Side-chain changes in a nanobody designed against FabG

The target was bacterial FabG, the 3-oxoacyl-[acyl-carrier-protein] reductase of fatty acid synthesis. The site addressed by the nanobody (VHH) binder combined a helical surface with neighbouring loops.

Target sequence: MANLKGKVAVVTGSSRGIGAAIAQRLAADGAAVVVNYVASADKAQAVVERIRQAGGKAVAIQADMGDWSQAQMLVQKAVPEYGRLDILVNNAVQEVGREPIEDLTEEFTHKQFAVNVIGPIAAMQAAAPLLPEGGRIINISSCVTVHPVPWSTVYSATKAGIEAATRSLAAELGPRNITVNTIGVGFTKTDLIGTNTKEQDDALIARTPLGRIGEPEDIADAVSLLASSDSRWITGQLVLASGGIVP

Starting binder sequence: QVQLVESGGGLVQPGGSLRLSCVASGFPDRLLPYLVMGWFRQAPGKEREGLSLIDIADDSYTSYSDSVKGRFTISRDNAKNTVYLQMNSLKPEDTAVYYCVAVLIFAGGPESYWGQGTQVTVSS

Backbone model:
Amino acid sequence: MANLKGKVAVVTGSSRGIGAAIAQRLAADGAAVVVNYVASADKAQAVVERIRQAGGKAVAIQADMGDWSQAQMLVQKAVPEYGRLDILVNNAVQEVGREPIEDLTEEFTHKQFAVNVIGPIAAMQAAAPLLPEGGRIINISSCVTVHPVPWSTVYSATKAGIEAATRSLAAELGPRNITVNTIGVGFTKTDLIGTNTKEQDDALIARTPLGRIGEPEDIADAVSLLASSDSRWITGQLVLASGGIVP
Amino acid sequence: QVQLVESGGGLVQPGGSLRLSCVASGFPDRLLPYLVMGWFRQAPGKEREGLSLIDIADDSYTSYSDSVKGRFTISRDNAKNTVYLQMNSLKPEDTAVYYCVAVLIFAGGPESYWGQGTQVTVSS
């Protein structure tokens, strides 16, 4: 278990699903956590209350990660709230769906890039001067950048983009002993995934060596690993947390 | 338009064998790496039961339900877009309609395609 006592984390898109599990795990490791939401203030506050009932520190802050200045404001608020910033987790994502090439629109494409790429870059820009030596940036990506699937042109482009940005920023921040990494997630149980039919689940499991569909806590545990001091020699990497799902 | 067509069902005595075939059409060749195919069955009055799945891109990824493991074997011939179920040591409780299924995996989630089914009857 990581020891993050005295550390402060910002987790974007953390009112539900993977983000909520990440926020709860980092708080359990001892960090004070900024929980982020756009529309679901009640869900974000529920996450904060679960953290506080377990003895941790958290606050919920509204920010649309598709807006440059709001992405920067969210990160900057770690200082007035908790006095520092040690860990940035870029988890917020525009909902992914089926995107056949003939159905793409300019509006959809811009929205995907705004939330999945530009917002995280704005957040990383705001984080860089605030992070101390030993700081962490962890970006949530997808296995589709390694194991491509159809009807994901824009989504895949955005996730590959953030993976490339991760490598460049890792090189830039390395002299300050700040690591920058990406976690590529596979299919993970969330509120949305809970509607799969048996054959759909069985098919995903058949392609997954660890023999199950991932849980949000599986991703949260991988984030905790990359937030810990034990990961100090891991930077600029894409780490797949996918149960070993294959092409 | 995607279609799955099963064949090879019929009447067989206990202890006998059948080989089911499922020919897939309407999947562009580029989608084959994203397909998991296999077999389900449904006996009268029972829920549909998963039997076996195979990853079309890599047949080292196969699965079997406990009820058929050791007796049934799934295989594929990608040149013919066909998946087979070799059923050995058949029992009366194997009597069911057998359905071919294909699951296409993409970023937005999996999609299912089903055949019309083929009857297998195991009776003395």

Residues were numbered sequentially along each chain, not by an antibody scheme. The site included the target helix spanning K198 to R207 and the loops at V96 to R98 and P148 to S152. All structures and effects on binding were computed, and none was measured. Each trial made one change to the parent sequence, meaning the best design up to that point.

Trial 1 made the change G108→T in CDR3, where the glycine only grazed target V96 and G97. The variant was inferior by the score and was set aside. Threonine rested against both residues, so the contacts did not explain the decline.

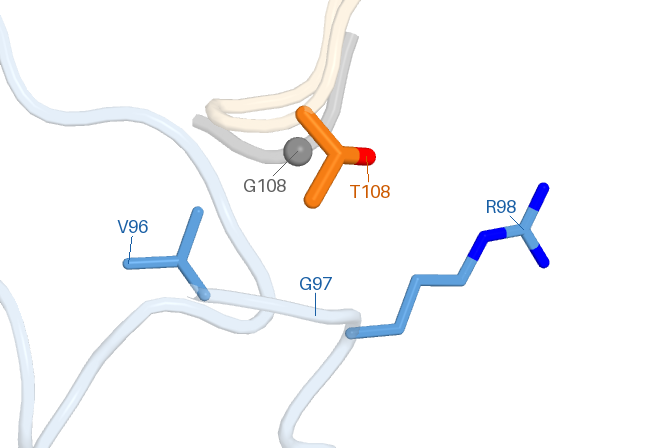
G108→T beside target V96, G97 and R98, with the old side chain in gray, the new one in orange and target residues in blue. The close-ups each come from a single predicted structure, whose polar contacts are dashed; only those that persist from model to model count as bonds in the text.

Trial 2 tested I105→M at a CDR3 residue lying against target F187, L204 and R207. The change was predicted to be tolerated, and the parent sequence was kept. Methionine retained L204 and R207 and exchanged F187 for A203, suggesting that either hydrophobic chain could cover this patch.

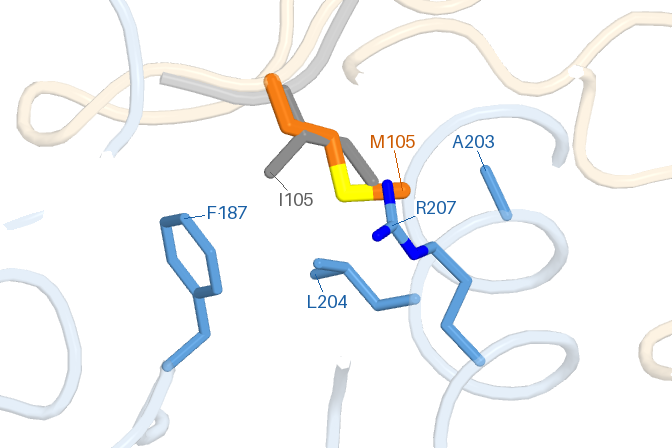
I105→M with target F187, A203, L204 and R207.

In trial 3, V101→Y replaced a CDR3 valine that touched target E199. It was predicted to be severely damaging and was not retained. No reliable bound arrangement was obtained, possibly because the large ring could not fit against the helix.

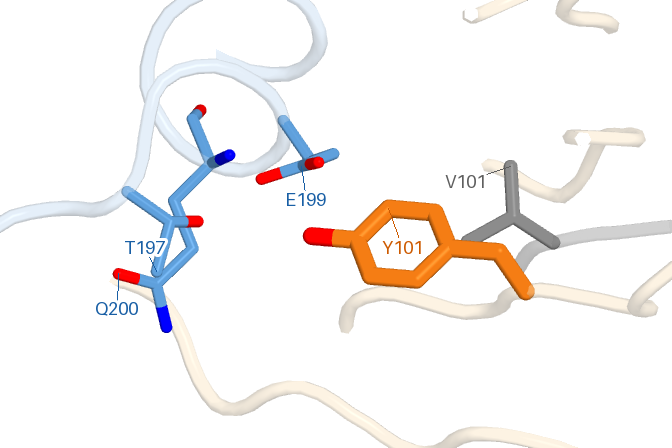
V101→Y near target T197, E199 and Q200.

Trial 4 introduced F106→L in CDR3, where the ring contacted target R98, V149, P150 and W151. Superior by the score, this variant became the parent sequence. Leucine kept all but V149, and the backbone of binder A107 gained hydrogen bonds to target R98 and the P150 backbone. The smaller side chain may have let CDR3 settle closer.

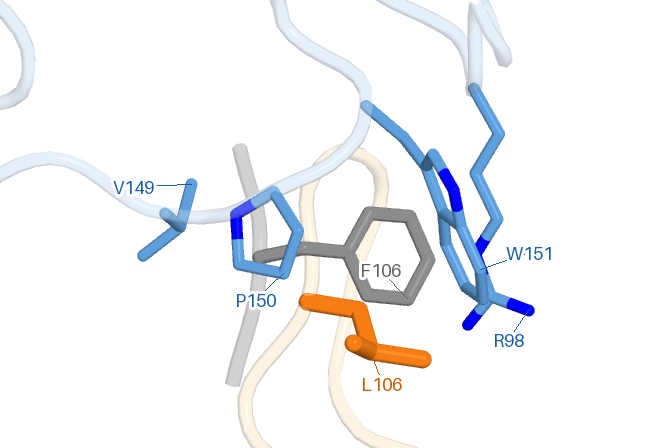
F106→L among target R98, V149, P150 and W151.

Trial 5 examined S112→R at a CDR3 serine that hydrogen-bonded to target E199 and Q200. The variant was far inferior by the score and was dropped. It could not be placed on the target with confidence. Although arginine can pair with glutamate, its length probably did not suit a space occupied by a short hydroxyl side chain.

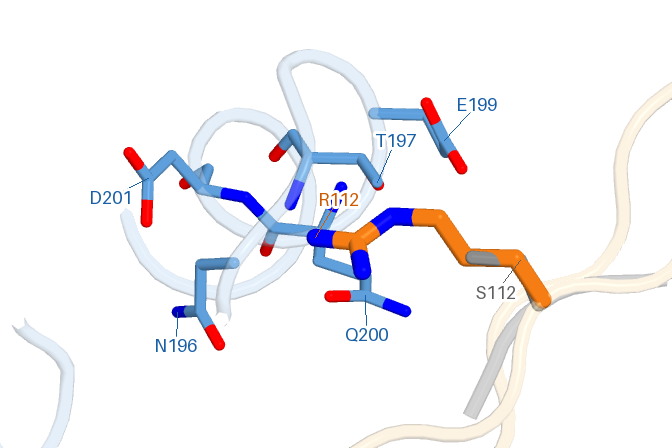
S112→R laid onto the parent's pose, near target N196, E199 and Q200.

Trial 6 made Y34→N in CDR1, whose tyrosine leaned on target V149 and P150. The predicted effect was neutral, and tyrosine stayed. Asparagine kept both contacts and hydrogen-bonded to the target P148 backbone. Binder L31 and L104 gained contact with target W151 while binder A107 lost its backbone bonds, so gains and losses may have cancelled.

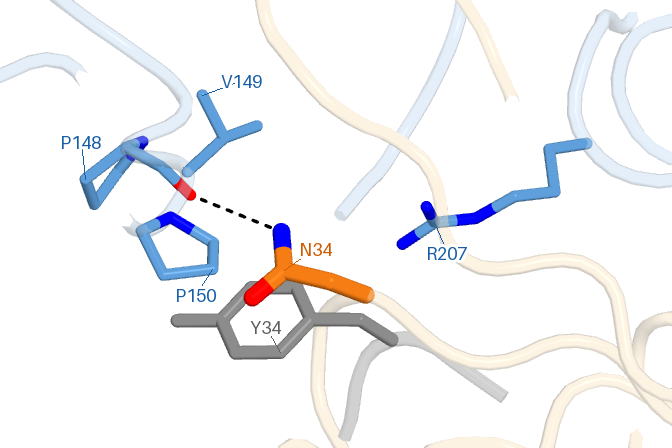
Y34→N with target P148, V149, P150 and R207.

In trial 7, V103→N altered a CDR3 valine seated against target E199, Q200 and A203. The change was predicted to be highly damaging and was discarded. No dependable complex emerged. One plausible cause was the cost of burying a polar amide without suitable hydrogen-bond partners.

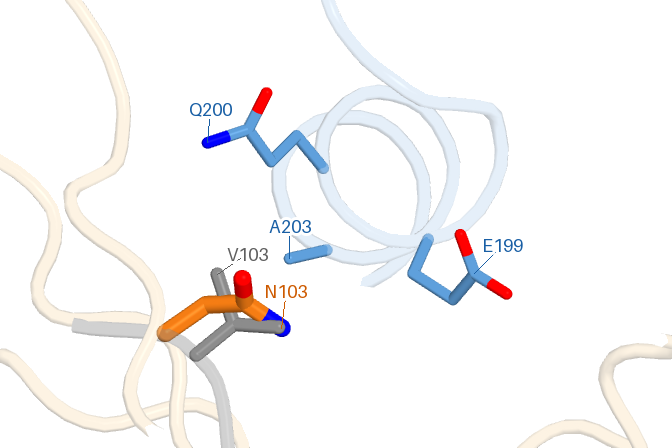
V103→N facing target E199, Q200 and A203.

Trial 8 tried V103→L at the same valine, against target E199, Q200 and A203. By the score it was far inferior, so valine remained. Leucine reached the same residues, but binder F40 lost target K198 and binder A107 lost its backbone bonds. With trial 7, this suggested a need for valine's compact shape as well as its nonpolar character.

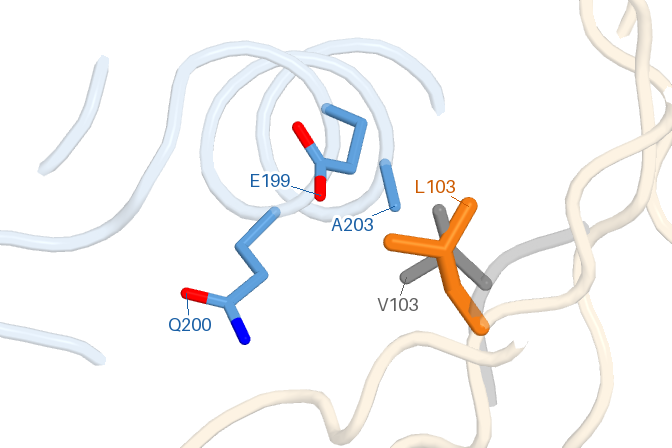
V103→L facing target E199, Q200 and A203.

Trial 9 introduced R30→Y in CDR1, where arginine had no persistent contact with the target. This was predicted to be advantageous and joined L106 in the parent sequence. Tyrosine lay against target P150 and hydrogen-bonded to W151. Aromatic rings pair well with proline, which probably helped, although contacts also shifted elsewhere: binder W114 gained a hydrogen bond to target E199, and binder L106 lost target R98 and P150.

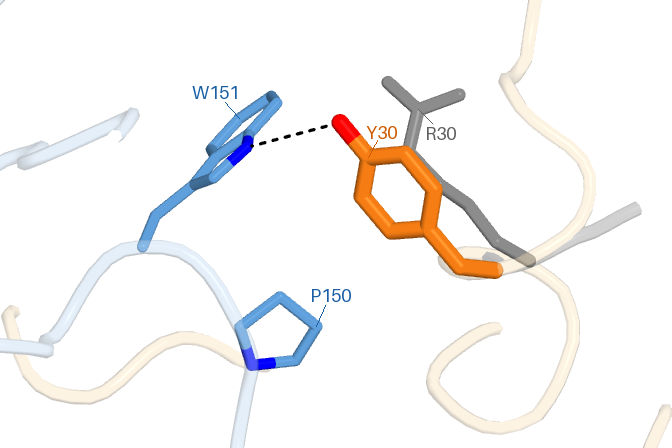
R30→Y beside target P150 and W151.

Trial 10 tested Y34→S at the tyrosine covering target V149 and P150. The variant was level with the parent by the score and was not adopted. Serine only brushed target V149, P150 and R207, and the hydrogen bonds from binder Y30 and W114 disappeared. As with asparagine, the ring at position 34 appeared dispensable.

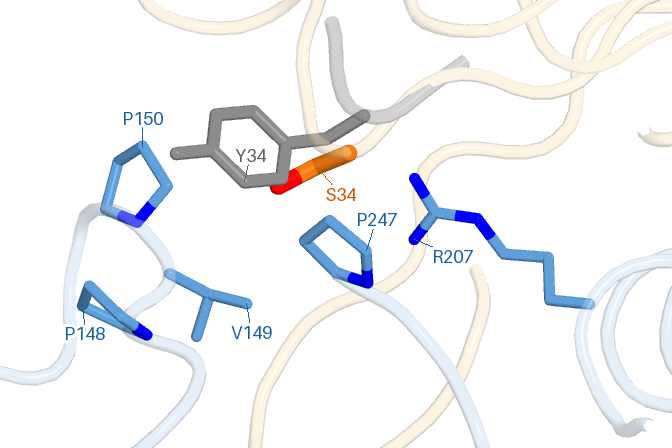
Y34→S with target P148, V149, P150, R207 and P247.

In trial 11, A107→W replaced a CDR3 alanine touching target Y155. It was predicted to be tolerated, leaving the parent sequence unchanged. Tryptophan reached target C143, V144, V149, G186, F187 and P247 and hydrogen-bonded to the H147 backbone. Binder P110 and E111 lost packing contacts, which may have offset the added surface.

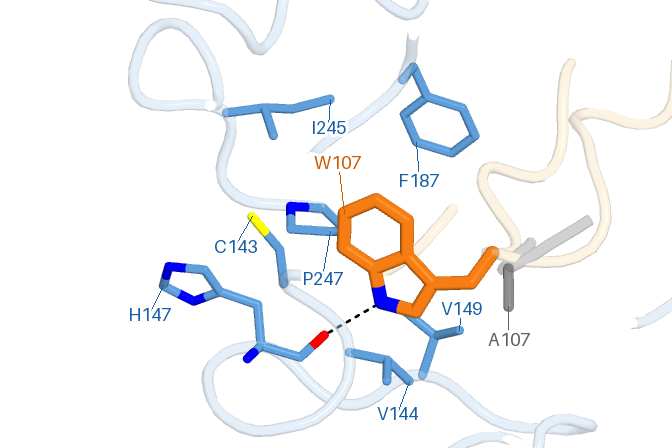
A107→W among target C143, V144, H147, V149, F187 and P247.

Trial 12 made S112→Y at the serine bonded to target E199 and Q200. The prediction was strongly damaging, and serine was kept. Tyrosine contacted Q200 and bonded to its backbone, but binder positions 101, 103 and 112 all lost target E199, and binder F40 lost target K198. Bulk here probably pushed the binder off the helix, consistent with the arginine result.

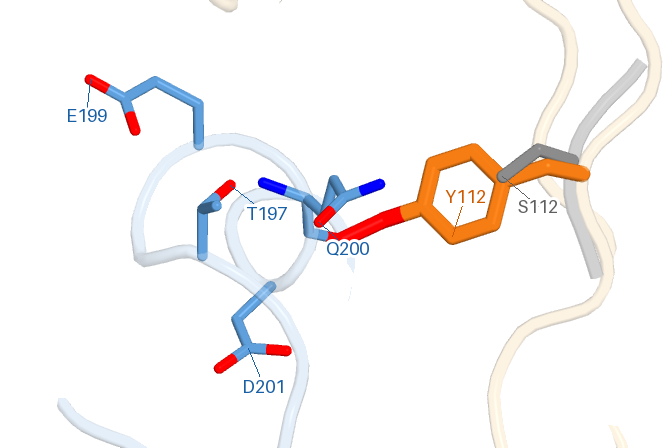
S112→Y near target T197, E199, Q200 and D201.

Trial 13 applied G108→T to the parent carrying Y30 and L106, in which the glycine lightly touched target V96. The variant was superior by the score and became the parent sequence. Threonine sat against target V96 and G97, while binder P110 and E111 lost packing against target N196 and R98, respectively. The same threonine contacts had accompanied a decline in trial 1, so the benefit apparently depended on one or both intervening changes, for reasons the contacts left unclear.

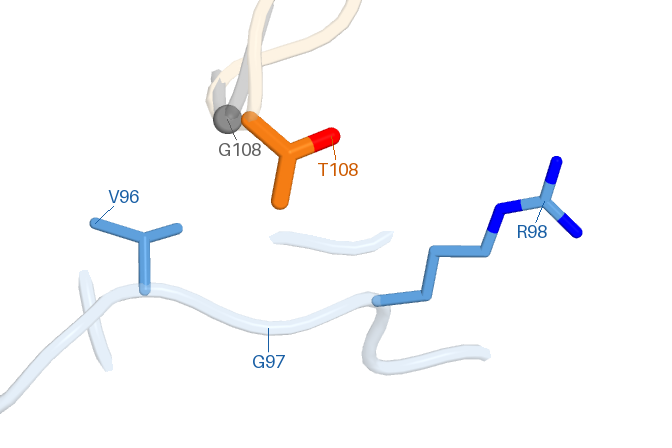
G108→T beside target V96, G97 and R98.

Trial 14 examined Y61→R in CDR2, where tyrosine rested on target A206. The change was predicted to be neutral and was not carried forward. Arginine hydrogen-bonded to the A206 backbone, perhaps an even exchange for the ring's packing.

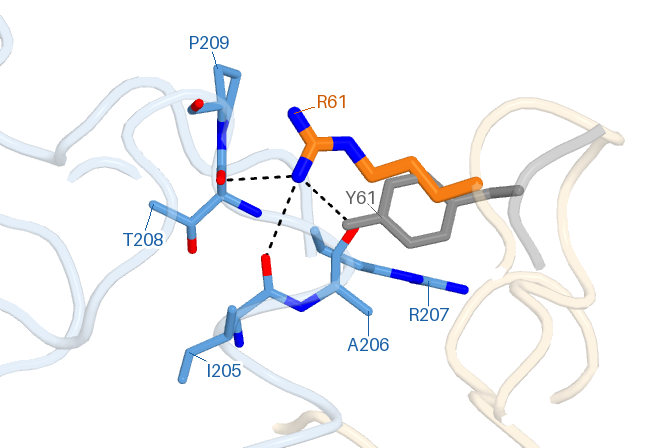
Y61→R near target I205, A206, R207, T208 and P209.

Trial 15 tested L106→V at the leucine, which by then contacted only target W151. Neither superior nor inferior by the score, it left the parent in place. Valine still reached W151, suggesting that a shorter chain sufficed.

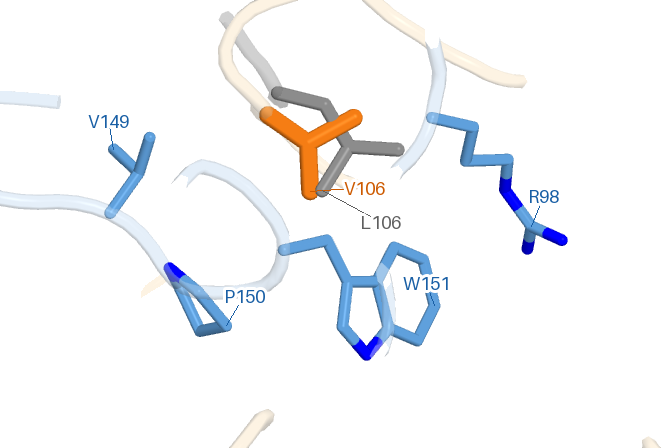
L106→V with target R98, V149, P150 and W151.

In trial 16, L106→I changed the branching of that same leucine beside target W151. It was predicted to be tolerated, and leucine was retained. Isoleucine preserved the contact, so the exact aliphatic shape seemed to matter little.

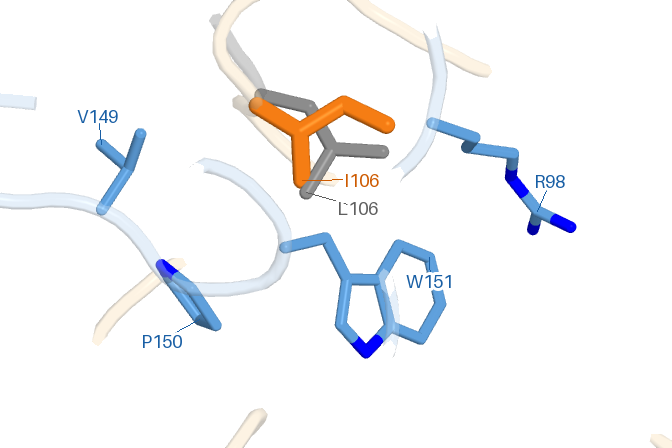
L106→I with target R98, V149, P150 and W151.

The best design overall carried R30→Y, F106→L and G108→T. It was far superior to the start by the score, and its interface was predicted with confidence.

Final binder sequence: QVQLVESGGGLVQPGGSLRLSCVASGFPDYLLPYLVMGWFRQAPGKEREGLSLIDIADDSYTSYSDSVKGRFTISRDNAKNTVYLQMNSLKPEDTAVYYCVAVLILATGPESYWGQGTQVTVSS

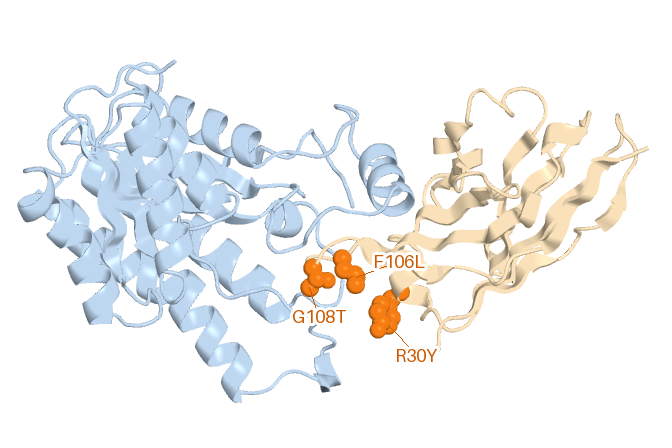
The final complex, with the target in pale blue, the binder in pale orange and side chains differing from the start as orange spheres.

Against the target helix, the predictions favored compact binder residues around target E199 and Q200: valine at 101 and 103, and a small hydrogen-bonding serine at 112. Binder position 105 accepted either isoleucine or methionine near target L204 and R207. Modelled salt bridges from binder D55 to target R207 and from binder E111 to target R98 also spanned the interface, although neither binder residue was varied.

At the target loops, the predictions favored tyrosine at binder position 30 against target P150 and W151, a branched aliphatic residue at 106, and threonine at 108 once Y30 and L106 were present. Binder positions 34, 61 and 107 accepted quite different side chains without gain, so added contacts alone did not imply stronger predicted binding. The changes to avoid were greater bulk at 101, 103 or 112 and a polar amide at 103.